Interviewer: What surface of the target does the binder cover?

Designer: The target is a type II toxin-antitoxin system RelE/ParE family toxin from an unclassified Zunongwangia. The binder, a nanobody, covers a largely hydrophobic face of strands, bordered by loops and helices bearing charged side chains.

Interviewer: The target sequence is: MAFKILITTEAKVDIAEGVEWYEDKSAGLGEKFLQDLDLQLNYISRFPEHFQTRDTGFREIGLDKFPYVIVYVFKSNNVIILAVFNTYQDPTKKP

The starting nanobody is: QVQLQESGGGLVQAGGSLRLSCAGSGRFDGILILAWFRQAPGKEREFVSSIRWSGSSSVYRDSVKGRFTIARDNAANAVYLQMNSLKPEDTAVYYCAAFDRALRKSYWGQGTQVTVSS

Co-folded model of the target and the binder:
């Protein structure tokens, strides 16, 4: 059974910026970034509690091929995506 | 290192209001999200509300939407939770939390008790 994914406005902006950045580097790379993101969103929609921080607060899952992390919370059968951020200090660095 | 301290909790009658404050100290350079969580006796800690430290997006659990408002003051390293129309089920210890994207780490306050009597 899959839980509902709710993506916050700020997380949507994060995603759009990532797509634009990678597409700017190479045509089609933004699409591959989205495919990886969708894979992870699908996973946490089914297993939202598989990976968690020690204190049952913020939760994280990393993308498979890109140096990005999804930060979320899970409450009342909803997965709420709070942020999608680059794990490097400078997003111009290669993954 | 970030330190967080909550204040403003107390005893209030159902239908009343409280304003919680969370004062932060230390380096906030990596802080991405500030949030309120709460824990009622015998229950797991649960998400209440969050705000991006640099942005306008606020998030609320469904049961508090329209009653609670989160706000931030970046100059004071502070976050607030205005709680209106309080109900007995809002009784809990309320925790301020911050997520640091650079360290991939959460910081937590010690909590402030909110008790809503019928």
């Amino acid at each position: 059974m899959a839980f509902k994914i709710l993506i916050t406005t700020e997380a949507k902006v994060d995603i759009a910026e990532g797509v634009e950045w990678y597409e700017d580097k190479s045509a089609g790379l933004g699409e591959k970034f989205l495919q990886d993101l969708d894979l992870q969103l699908n996973y946490i929609s089914r297993f939202p509690e598989h990976f968690q921080t020690r204190d049952t607060g913020f939760r994280e899952i990393g993308l498979d091929k890109f140096p990005y992390v999804i930060v979320y919370v899970f409450k009342s059968n909803n997965v709420i995506i709070l942020a999608v951020f680059n794990t490097y200090q400078d997003p111009t660095k290669k993954p | 290192q970030v330190q967080l301290q909550e204040s403003g909790g107390g005893l209030v009658q159902a239908g009343g209001s409280l304003r919680l404050s969370c004062a932060g100290s230390g380096r906030f350079d990596g802080i991405l999200i500030l949030a309120w969580f709460r824990q009622a006796p015998g229950k797991e800690r649960e998400f209440v509300s969050s705000i991006r430290w640099s942005g306008s997006s606020s998030v609320y659990r469904d049961s508090v939407k329209g009653r609670f408002t989160i706000a931030r003051d970046n100059a004071a390293n502070a976050v607030y939770l205005q709680m209106n129309s309080l109900k007995p089920e809002d009784t809990a210890v309320y925790y301020c939390a911050a997520f640091d994207r650079a360290l991939r780490k959460s910081y937590w306050g010690q909590g402030t008790q909110v008790t809503v009597s019928s």

Designer: Numbering runs sequentially along each chain, without an antibody scheme. All structures and outcomes here are predictions, untested by experiment.

Interviewer: What do S50T and V59S, in CDR2, do in the first trial?

Designer: The design ranks lower. Binder V59 rests against target T8 and I80; serine hydrogen-bonds to the target's T9 backbone but leaves I80, perhaps a poor trade. Binder position 50 makes only glancing contact either way.

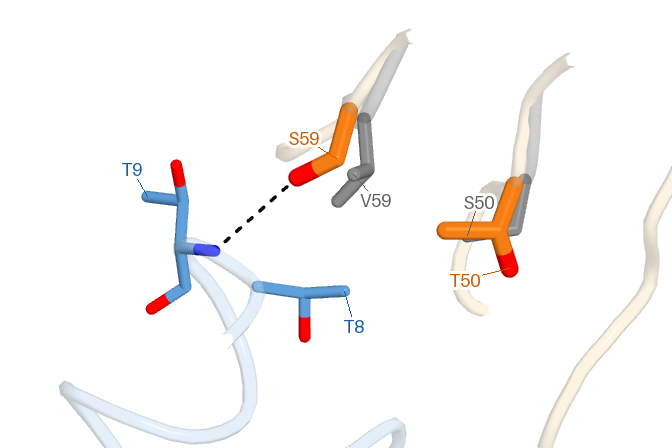
V59S and S50T near target T8 and T9, with the old binder overlaid on the new pose, old side chains gray, new ones orange and target residues blue. Only one of the repeated predictions is pictured each time, with dashes for its possible hydrogen bonds; the text goes by what most predictions agree on, which may be fewer bonds.

Interviewer: What about F99Y and A102R in CDR3?

Designer: They are predicted to improve binding, and become the baseline. Tyrosine keeps the ring against target F58, V71 and F85, while its hydroxyl hydrogen-bonds to target E60. That plausibly explains the gain, since binder position 102 has no lasting contact, but the changes are not separated.

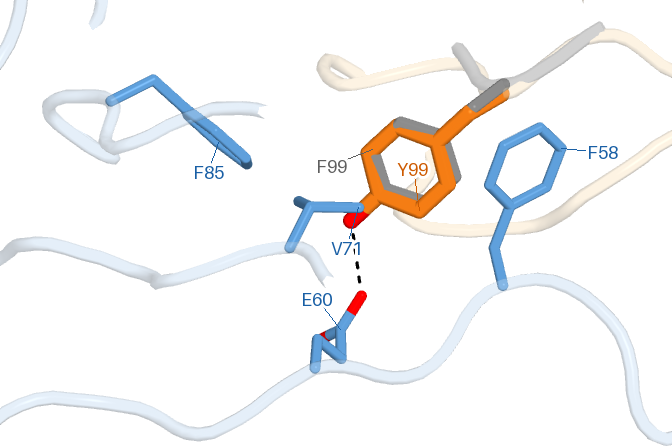
F99Y among target F58, E60, V71 and F85.

Interviewer: And S58L with Y99R?

Designer: This variant is far less likely to bind, by the model, and has no reliable placement. Binder S58, in CDR2, only grazes target E10, so suspicion falls on the arginine. It could pair with target E60, but lacks an aromatic ring for the hydrophobic patch.

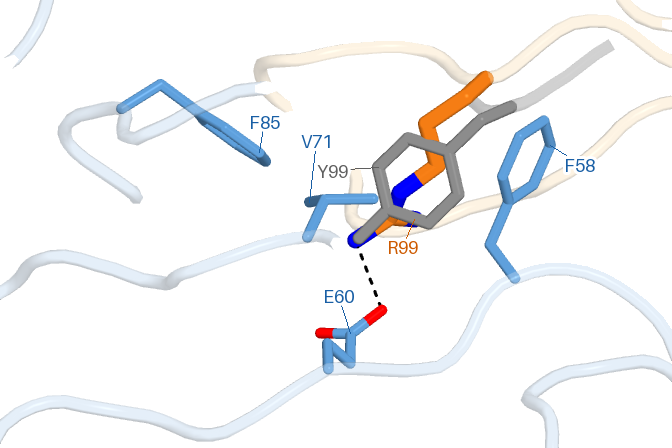
Y99R with target F58, E60, V71 and F85.

Interviewer: How do S57D, Y99G and R101L fare?

Designer: They rank far lower, with the binding position uncertain. Glycine removes the ring, and aspartate may repel target E10, to which binder S57 hydrogen-bonds. Leucine cannot reproduce an arginine side chain's bond to the target's N86 backbone.

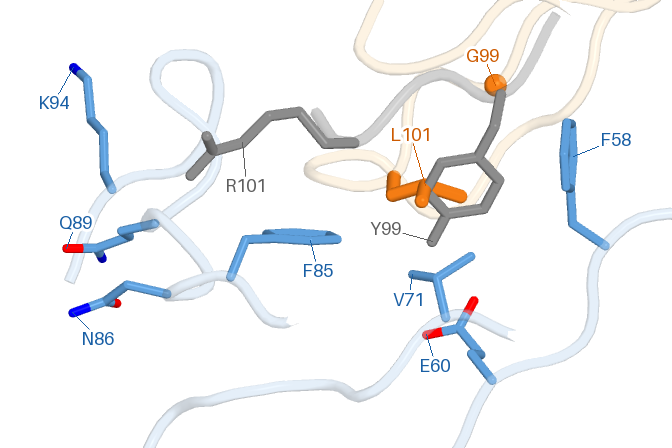
R101L and Y99G near target F58, E60, F85 and N86.

Interviewer: What of A35K in CDR1 and S106M in CDR3?

Designer: The pair is predicted to be very damaging, and no dependable complex emerges. Both original residues touch target F58. Lysine probably forces bulk and charge against that ring, while methionine lacks the serine hydroxyl for bonding to target D55.

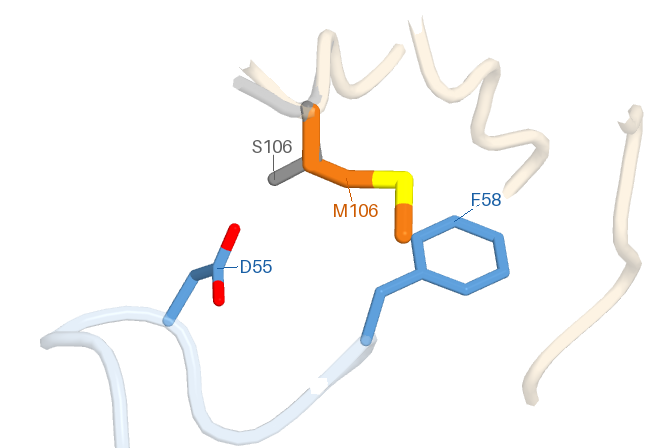
S106M overlaid on the earlier pose, with target D55 and F58.

Interviewer: And R52I with R102W?

Designer: The modelled interface deteriorates sharply. Binder R52, in CDR2, forms a salt bridge with target D14 and a hydrogen bond to the target's L82 backbone. Isoleucine makes neither, and the tryptophan's new packing against target Q89 and P91 apparently cannot compensate.

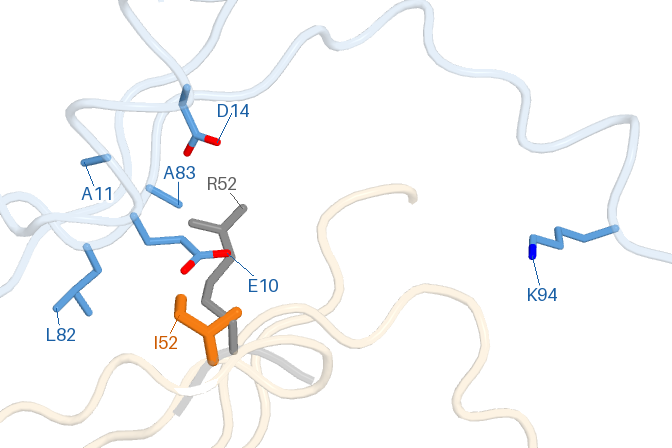
R52I near target E10, D14 and L82.

Interviewer: What happens with S54R, S57I and S106Q?

Designer: The modelled interface improves, and all three join the baseline. In CDR2, isoleucine trades hydrogen bonds to target E10 for packing on T9 and E10, while arginine brushes the target's C-terminal stretch, which serine does not steadily reach. Glutamine stays against target F58 and bonds to its backbone in place of D55. Any of these could contribute.

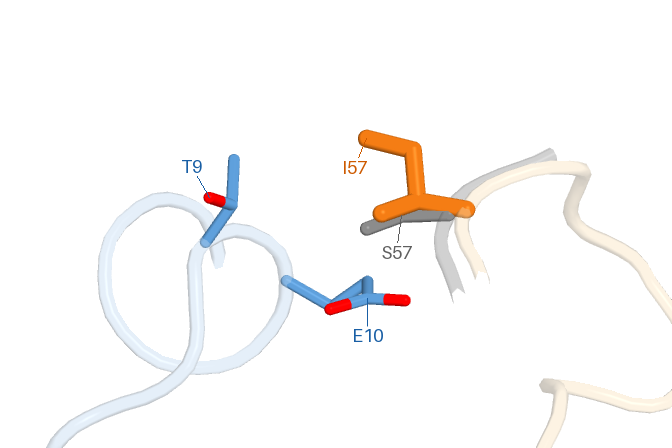
S57I beside target T9 and E10.

Interviewer: How about R52H, Y99R and R104S?

Designer: They are predicted to impair binding severely, leaving no trustworthy arrangement. The ring goes, along with the arginines that pair with target D14 and E60. Histidine is shorter and mostly neutral, and serine is uncharged, so neither is a likely substitute.

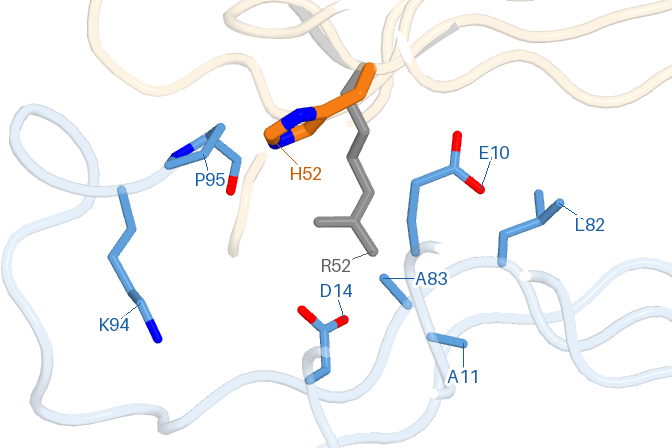
R52H overlaid on the earlier pose, with target E10, D14, L82 and P95.

Interviewer: What do D29Q, A35Y and G55F bring?

Designer: The design ranks far lower, and the model cannot settle its position. Binder D29 in CDR1 and G55 in CDR2 only skim the target's C-terminal stretch. Tyrosine may crowd target F58 where alanine fits, though replacing a flexible glycine could also strain CDR2.

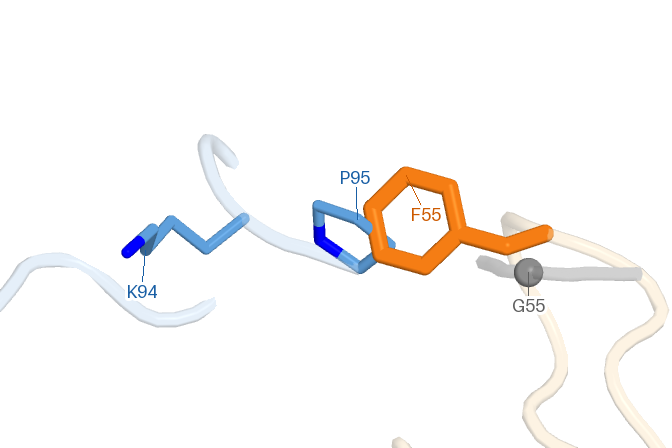
G55F overlaid on the earlier pose, with target K94 and P95.

Interviewer: And S58T with Y99D?

Designer: Binding becomes far less likely, by the model, with no convincing placement. Binder S58 has no stable contact to lose. Aspartate seems the larger problem, replacing the ring with a negative charge near target E60 and its hydrophobic neighbours.

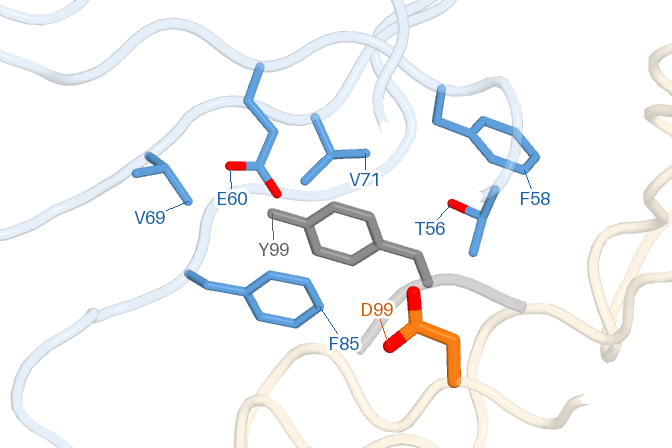
Y99D among target F58, E60, V71 and F85.

Interviewer: What does the trial of R52I with R102F show?

Designer: It ranks far lower, and the nanobody sits differently. Isoleucine touches target L82 but cannot pair with D14, and phenylalanine loses the contact that binder R102 now makes with target P91. Both R52I variants suffer, which suggests that R52 is an anchor.

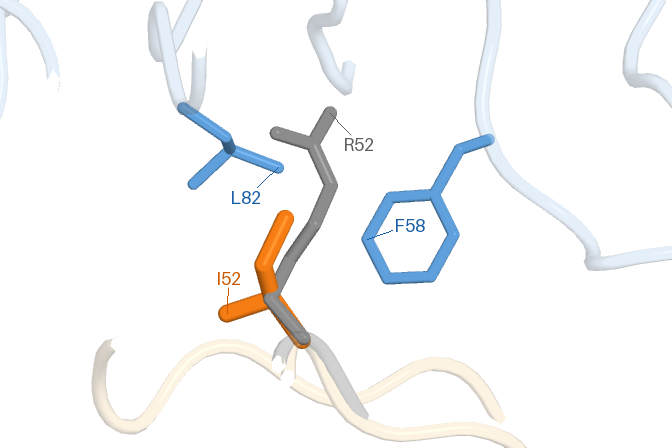
R52I with target F58 and L82, the old binder overlaid on the new pose.

Interviewer: What about I33V and R101I?

Designer: Together they are predicted to be highly damaging, with no reliable complex. Binder I33, in CDR1, lies against target F58 and L82, so the shorter valine may leave a gap. The other change removes the arginine bonded to the target's N86 backbone. These modest losses do not clearly explain so large a drop.

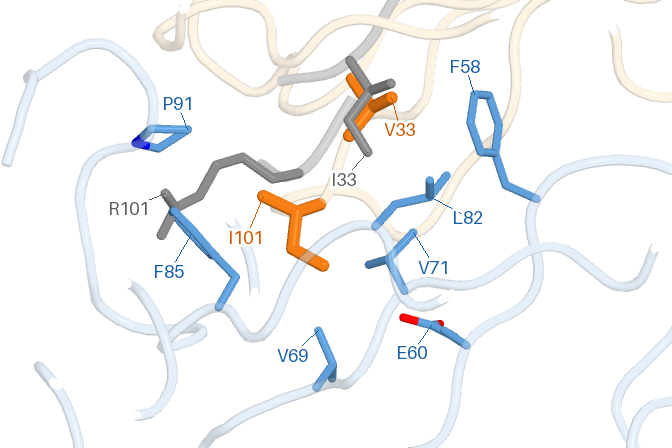
R101I and I33V near target F58, L82, F85 and P91.

Interviewer: And F28M with R101S?

Designer: These are predicted to be tolerated, ranking about level, so the baseline stays. Binder position 28, in CDR1, has no persistent contact. Serine still touches target F85 and P91 without the bond to N86, suggesting that bond is dispensable.

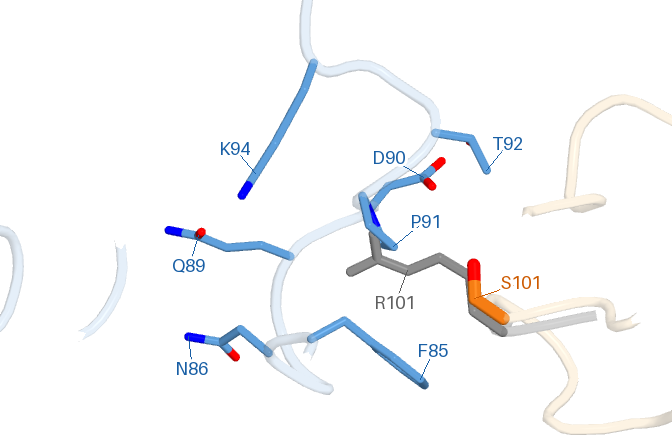
R101S near target F85, N86 and P91.

Interviewer: How do I57L, Y99F and Q106S compare?

Designer: The modelled interface deteriorates greatly. Leucine and phenylalanine keep their predecessors' packing partners, but the hydrogen bonds to target E60 and the F58 backbone vanish, with serine returning to target D55. Those bonds probably matter, although leucine's different shape may count too.

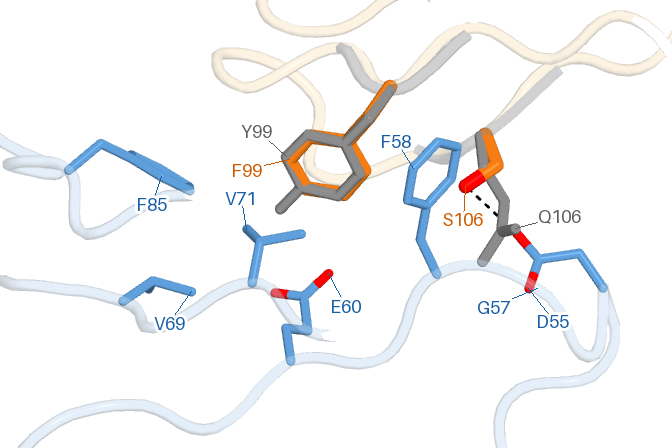
Y99F and Q106S with target D55, F58 and E60.

Interviewer: What of I33Y and R104A?

Designer: They are predicted to impair binding heavily, and the placement becomes uncertain. Tyrosine may be too large for isoleucine's space against target F58 and L82, while alanine removes CDR3's salt bridge to target E60.

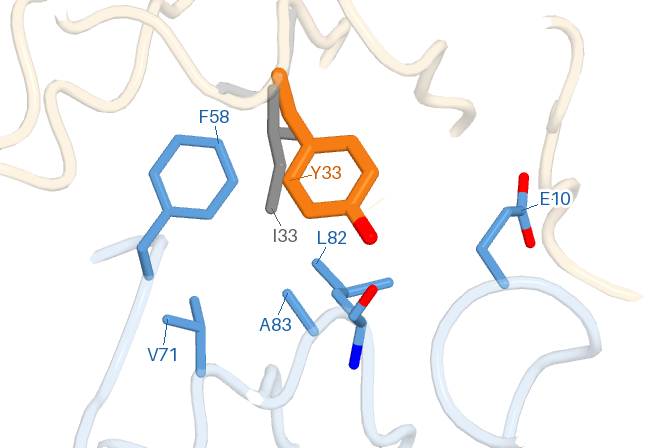
I33Y overlaid on the earlier pose, with target F58, V71 and L82.

Interviewer: And R101I with Q106V?

Designer: This design ranks far lower. Isoleucine adds packing on target V69 but drops the bond to N86. Valine still touches target F58, yet its side chain cannot bond to that backbone. Given the tolerated R101S variant, the glutamine's bond looks the costlier loss, though branched isoleucine may also fit the loop poorly.

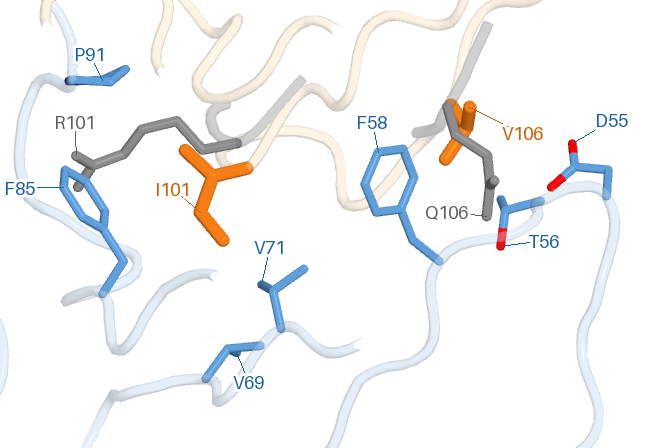
R101I and Q106V near target F58, V69, F85 and P91.

Interviewer: What about S58G and R101A?

Designer: They are predicted to be advantageous, and are carried forward. Alanine gives up the bond to target N86 but keeps touching F85 and P91. Elsewhere, binder R102 gains a salt bridge to target D90, binder D29 a backbone hydrogen bond to target T92, and binder Y99 packing on target E60. A small residue may let CDR3 settle, though the glycine, without any steady contact, could help indirectly.

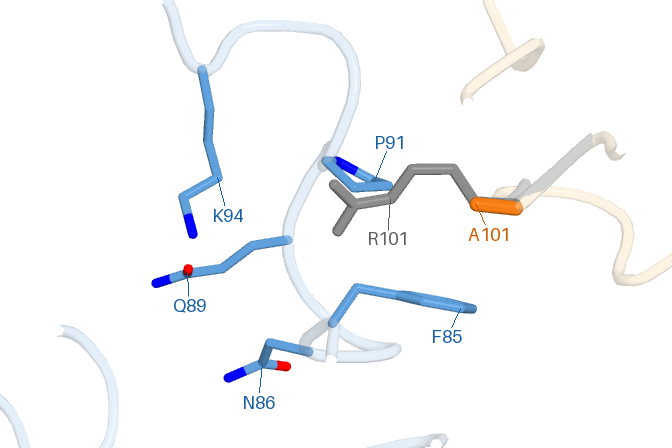
R101A near target F85, N86 and P91.

Interviewer: Which design is best overall?

Designer: The one carrying S54R, S57I, S58G, F99Y, R101A, A102R and S106Q. It ranks far higher than the start, with a confidently predicted interface.

Its sequence is: QVQLQESGGGLVQAGGSLRLSCAGSGRFDGILILAWFRQAPGKEREFVSSIRWRGSIGVYRDSVKGRFTIARDNAANAVYLQMNSLKPEDTAVYYCAAYDARLRKQYWGQGTQVTVSS

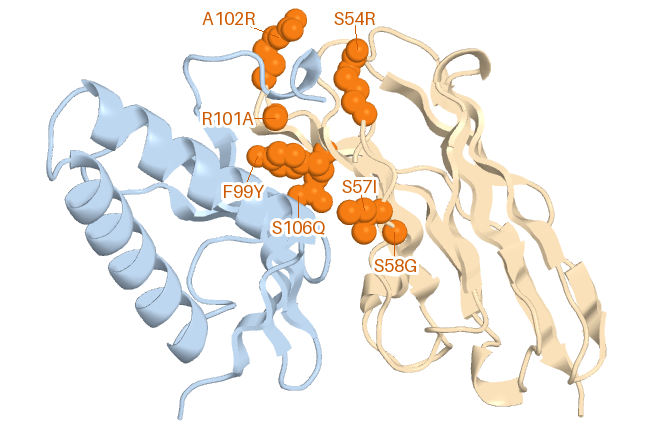
The final complex, with the target pale blue, the binder pale orange and side chains that differ from the start as orange spheres.

Interviewer: So what does this target want from a binder?

Designer: The predictions favor a close hydrophobic fit edged with polar bonds. Binder Y99 supplies both, covering target F58, V71 and F85 while bonding to E60. Around target F58, they favor the binder's aliphatic I33, small A35 and backbone-bonding Q106. Framework F37 and F47 extend the cover over target V73.

At the edges, binder arginines 52, 104 and 102 meet target D14, E60 and D90 respectively. Binder I57 packs against target T9 and E10, binder R54 bonds to the target's T92 backbone, and a small side chain suffices at binder position 101.

In the binder, the predictions argue against charge or glycine at 99, bulk at 35, resizing I33, replacing R52 or R104, and giving up the hydrogen bonds of Y99 and Q106. Because every trial combines changes, each of these preferences remains an inference.